User: How does this nanobody sit on its target, a bacterial DUF3303 domain-containing protein?

Target: MLFLIYWELNEETDALARLQAAEKLTAAELFPPQNVEVIRFDASPDLWGVTIVEANDVESIANVINSWRIACPGIFKSTKISPARPVQEAMASAAEMIKKLS

Starting design: DVQLVESGGGLVQPGGSLRLSCAASGFTFSTYAMGWFRQAPGKEREFIGAINEDGSYSFYAVSEWGRFTISRDNSKNTLYLQMNSLRPEDTAVYYCAATRRYFLLSKRAYAYWGQGTLVTVSS

Here is the predicted structure of the unmutated complex.
């Protein structure tokens, strides 16, 4: 299952601390978790970014986000997480519902 | 066949320098990001640093800042690691690795690995 993760960094967190958190999580094999495949991991110049992952459950995704918060307290100003599907599947589903209403 | 072959390892005194090479074949070297890892006896393989496909970016484990420099020559299909101010703690088998994935700190991102070259730092 595809998950879209939006994250916005708290600009008050120390950039060195964020780098060290990435190193600690990777060394501990907490990011990425064994059951999570990272498809995209992109940062914008405005201190926000997106991570796109393949995973099978919500707990795995929650643990990814929580591990970063534990390794670097206050790292995120905000996060938004959602399961996703290809837009063509969504369009096909909508078309079928419209057809049934006619 | 994909091959990565490290060379240049050996015995060096503390404070010394060493330059490692990694010769690549069997794939389009210029389309892969490259990493250096090391493994000391009884320890997990650890990230040292990485360089992107055209060599415009390199980045390093925080502990190695100021001592190590990664470079690549895409015309020779070769990756390099310059190590300065070597310490006994740097004693390890050093590995080069190749990836097209985006999270270069994770050893799980790397599809191809060399067999390693031993670096020993001892007086």

Model: Mostly through its CDR3 loop. With each chain numbered sequentially, binder F103 rests against target F31, P32 and F41, and binder L105 against target A22, E23 and T26. Binder R101, Y102, K107 and R108 add polar contacts, while framework V62 and W65 lean on the target helix around L16. All structures and binding effects here are computed, not measured.

User: Binder F103 touches target F31, P32 and F41. What does F103T do?

Model: The mutant is predicted to bind far worse. No reliable pose emerges, probably because threonine is too small to cover this hydrophobic patch.

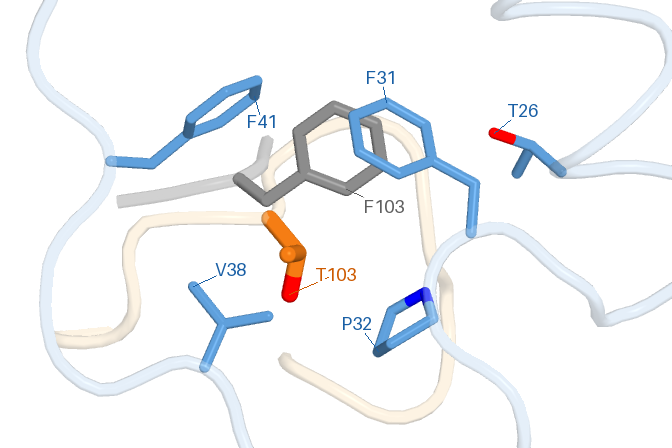
F103T near target F31, P32 and F41, with the old side chain gray, the new one orange and target residues blue. Each close-up shows one of several predicted models, with close polar atoms joined by dashes; some don't hold up in repeat predictions, and the text doesn't count them.

User: And F103Y, at the same patch?

Model: The predicted effect is positive, making this the working design. Tyrosine keeps the ring contacts, adds target T26 and V38, and hydrogen-bonds to T26. Its hydroxyl likely suits the patch's polar edge.

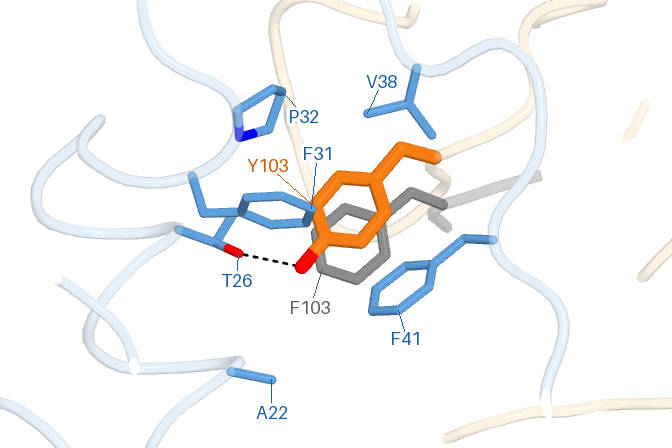
F103Y among target T26, F31, P32, V38 and F41.

User: What if Y103R replaces that ring and its bond to target T26?

Model: This is expected to be a much weaker binder, with no dependable placement. Burying a charge among hydrophobic residues is probably costly.

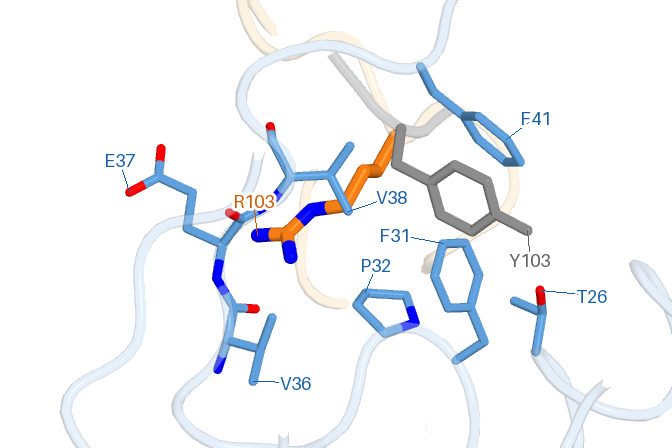
Y103R laid onto the earlier pose, near target T26, F31 and F41.

User: How about Y103L at that patch?

Model: It is predicted to bind far worse, and its pose is uncertain. Hydrophobicity alone seems insufficient without a broad, flat ring.

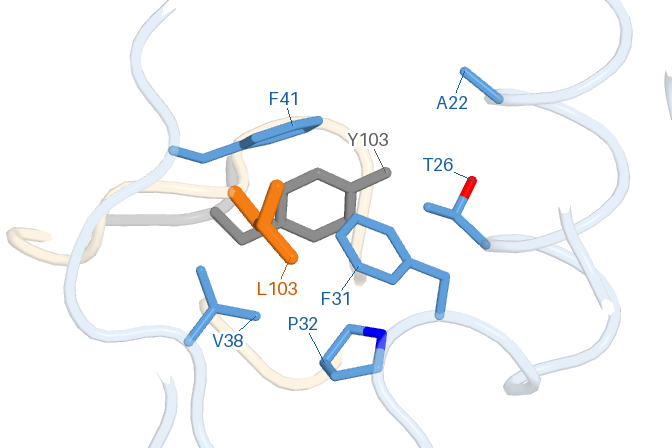
Y103L beside target T26, F31, P32 and F41.

User: Binder R101 forms a salt bridge with target E37. Binder Y102 now touches target R40 and F41 and hydrogen-bonds to D42. What about R101Y/Y102F?

Model: The predicted effect is strongly negative, with no trustworthy pose. Losing both polar links may explain it, though this pair cannot apportion the blame.

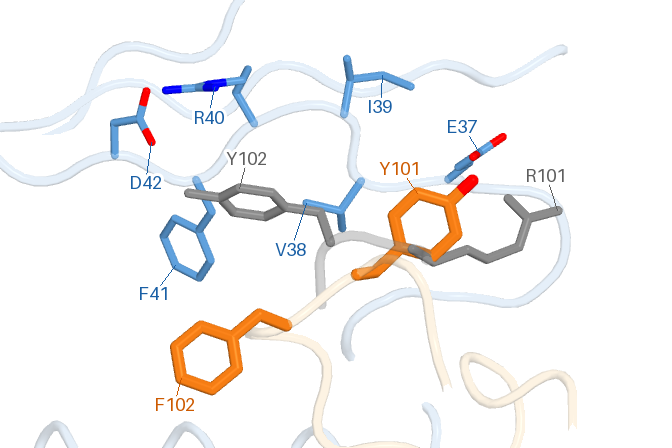
R101Y/Y102F laid onto the earlier pose, near target E37, R40 and D42.

User: Binder R108 now salt-bridges to target E29 and hydrogen-bonds to the target's P32 backbone. What does R108S do?

Model: This mutant is expected to be a weaker binder. Serine makes no lasting target contact, presumably being too short.

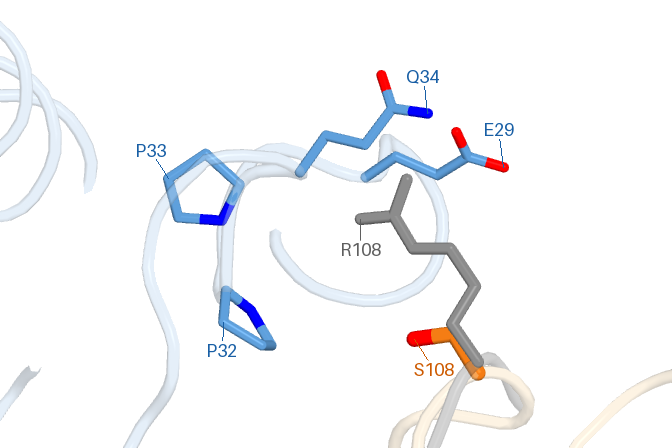
R108S near target E29, P32 and Q34.

User: And Y102D, where tyrosine meets target R40, F41 and D42?

Model: It is predicted to bind much worse and cannot be placed reliably. Aspartate might pair with target R40, but it probably sacrifices packing and repels target D42.

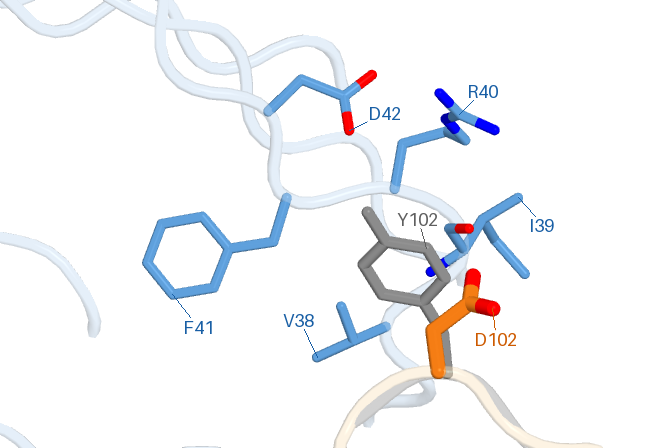
Y102D laid onto the earlier pose, near target R40, F41 and D42.

User: What about Y102R in the same spot?

Model: The predicted effect is roughly neutral, so the working design keeps Y102. Arginine lies against target R40 despite their like charges, suggesting that packing matters here.

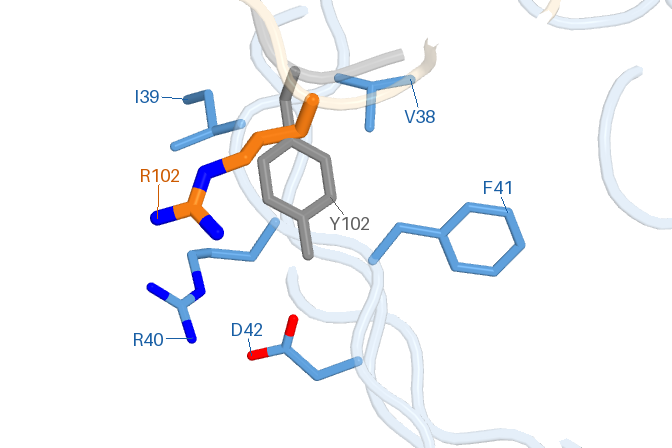
Y102R beside target R40, F41 and D42.

User: Y103I/R108Y changes the ring at target F31 and the salt bridge to target E29. What follows?

Model: A much weaker binder is expected, with no convincing pose. Both positions probably contribute, since each loses a well-connected side chain.

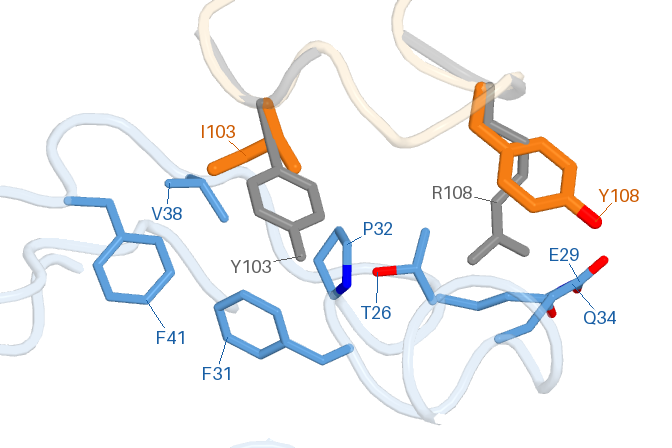
Y103I/R108Y laid onto the earlier pose, near target E29, F31 and F41.

User: And R101K/R108Q, at the salt bridges to target E37 and E29?

Model: The pair is predicted to bind worse. Binder K101 only grazes target E37, while binder Q108 hydrogen-bonds to target E29. Neither salt bridge survives, which may account for the drop.

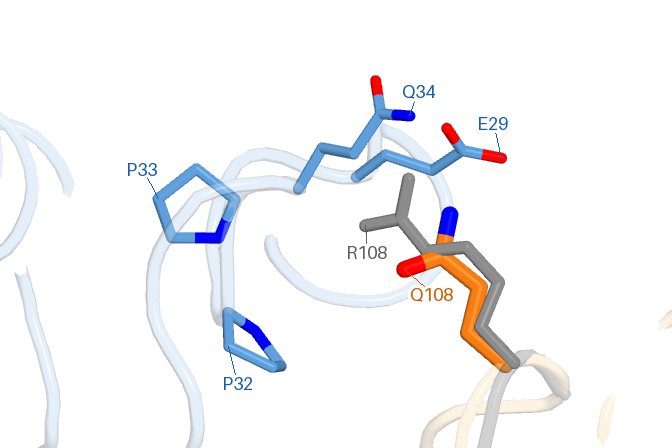
R108Q near target E29, P32 and Q34.

User: What does Y102F do alone, given tyrosine's hydrogen bond to target D42?

Model: Predicted binding is about unchanged, and Y102 stays. Phenylalanine still rests on target R40, so the hydroxyl looks dispensable.

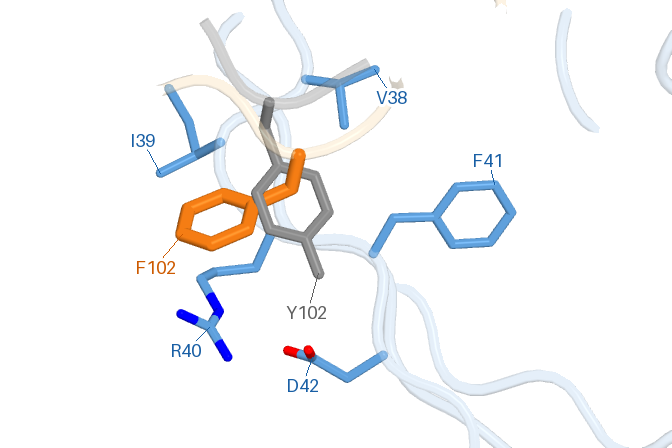
Y102F beside target R40, F41 and D42.

User: Binder Y103 fills the hydrophobic patch, while binder S106 just brushes target T26 and P32. How does Y103T/S106N fare?

Model: The predicted effect is strongly negative, leaving the pose unresolved. Ring loss could suffice, as with F103T, so the role of S106N is unknown.

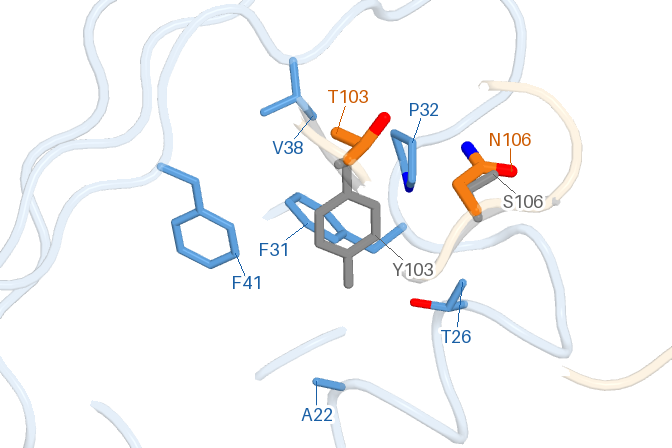
Y103T/S106N laid onto the earlier pose, near target T26, F31 and P32.

User: What about R101Y alone, at the salt bridge to target E37?

Model: It is expected to be a weaker binder. Tyrosine merely skims target P32. Binder Y103, L105 and R108 also lose contacts with target V38, T26 and the P32 backbone, respectively, so the salt bridge may steady the whole loop.

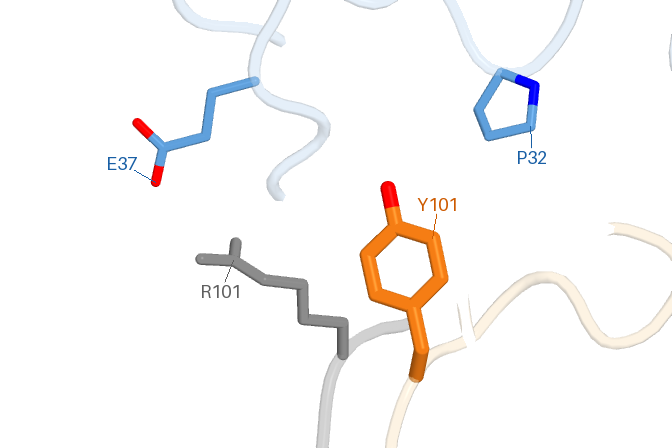
R101Y near target P32 and E37.

User: Y102I/Y103W replaces both tyrosines, one against target R40, the other bonded to target T26. What happens?

Model: This mutant is predicted to bind better and becomes the working design. Binder I102 nestles against target V38, R40 and F41. Binder W103 keeps target F31, P32, F41 and the T26 hydrogen bond, and reaches target A22 and W68. The larger ring plausibly fills the site more fully, but neither mutation can take sole credit.

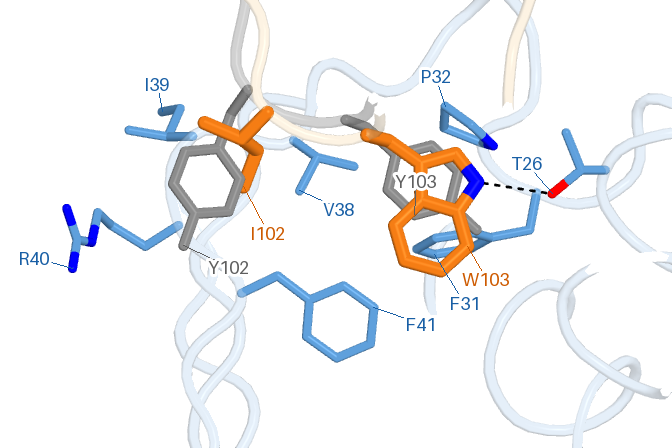
Y102I/Y103W among target T26, F31, V38, R40 and F41.

User: With binder W103 making those contacts, what does W103F do?

Model: A far weaker binder is expected. Phenylalanine retains target F31, P32 and F41 but loses A22, W68 and the T26 bond. Tryptophan's reach and ring NH therefore both seem useful.

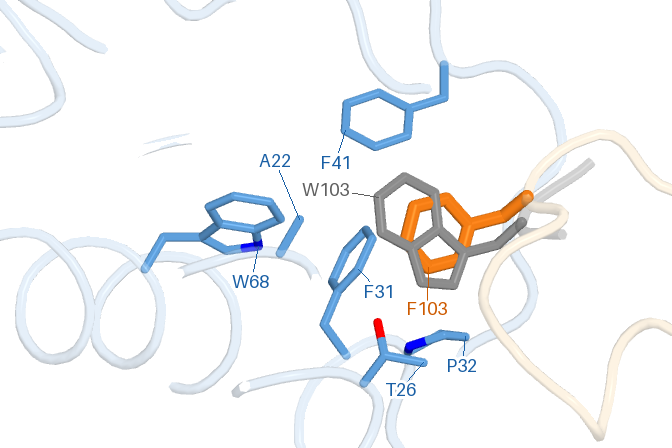
W103F among target A22, T26, F31, F41 and W68.

User: Binder R108 now touches target E29 and Q34 and bonds to the P32 backbone. What if it changes along with the patch-filling tryptophan, in W103A/R108N?

Model: The predicted effect is severely negative, and no credible pose appears. Alanine probably leaves the patch bare, while asparagine lacks arginine's reach.

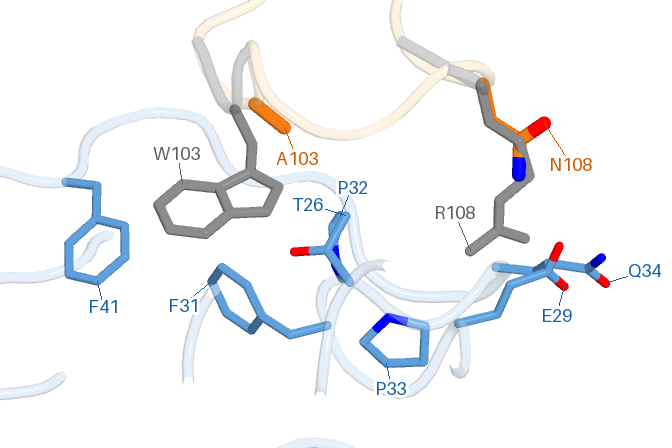
W103A/R108N laid onto the earlier pose, near target E29, F31 and P32.

User: And I102W/W103I, swapping the residues on the target's R40 strand and F31 patch?

Model: The swap is predicted to bind far worse, with an uncertain placement. A neighbouring ring apparently cannot substitute for one at binder position 103.

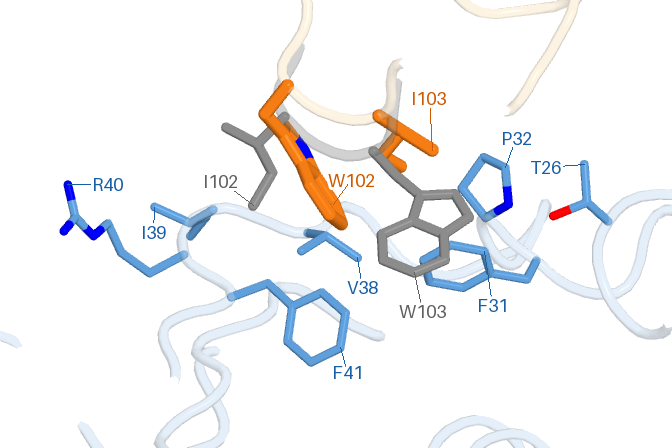
I102W/W103I near target F31, V38, R40 and F41.

User: What about R108E, where arginine meets target E29, P32 and Q34?

Model: This is expected to be a much weaker binder, without a reliable pose. Glutamate likely repels target E29 and cannot donate the hydrogen bond to the backbone.

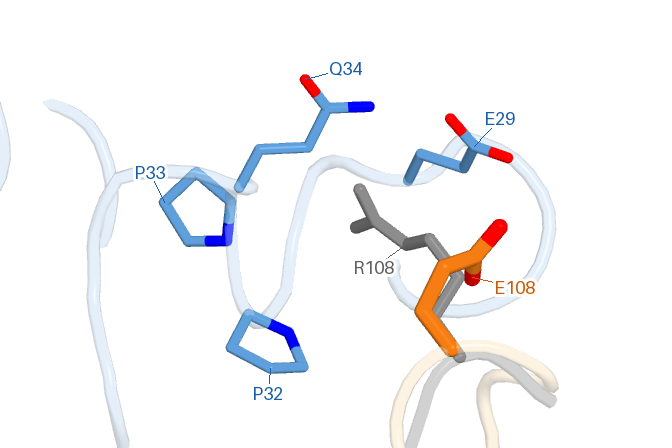
R108E laid onto the earlier pose, near target E29, P32 and Q34.

User: Which design comes out best?

Model: The one carrying Y102I/F103W relative to the start. It is predicted to bind far better than the starting design, with moderate confidence in the modelled interface.

Final design: DVQLVESGGGLVQPGGSLRLSCAASGFTFSTYAMGWFRQAPGKEREFIGAINEDGSYSFYAVSEWGRFTISRDNSKNTLYLQMNSLRPEDTAVYYCAATRRIWLLSKRAYAYWGQGTLVTVSS

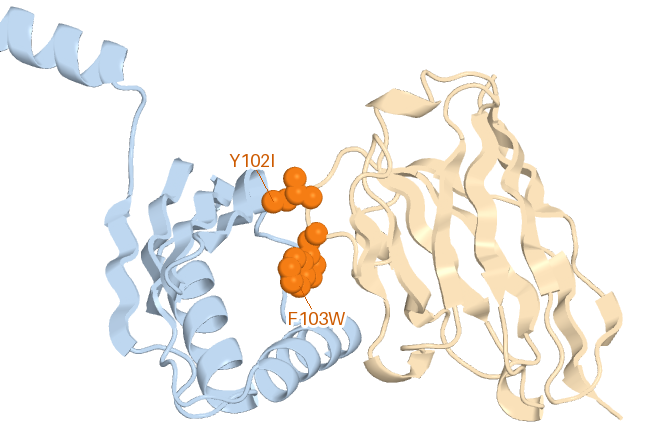
The final complex, with the target pale blue, the binder pale orange and side chains that differ from the start as orange spheres.

User: What does this target want from a binder?

Model: Above all, the predictions favor a large aromatic hydrogen-bond donor at binder position 103, covering target F31, P32 and F41 while bonding to T26. The best combination puts tryptophan there and isoleucine at 102, a more tolerant position that seems to need packing against target R40.

They also favor arginine at binder 108, near target E29 and the P32 backbone, and at binder 101, although its salt bridge is not among the final contacts. Binder V62, W65 and L105 cover the target helix, but their alternatives are untested. The changes to avoid, by these predictions, are small, aliphatic or charged residues at binder 103 and acidic ones at 102 or 108.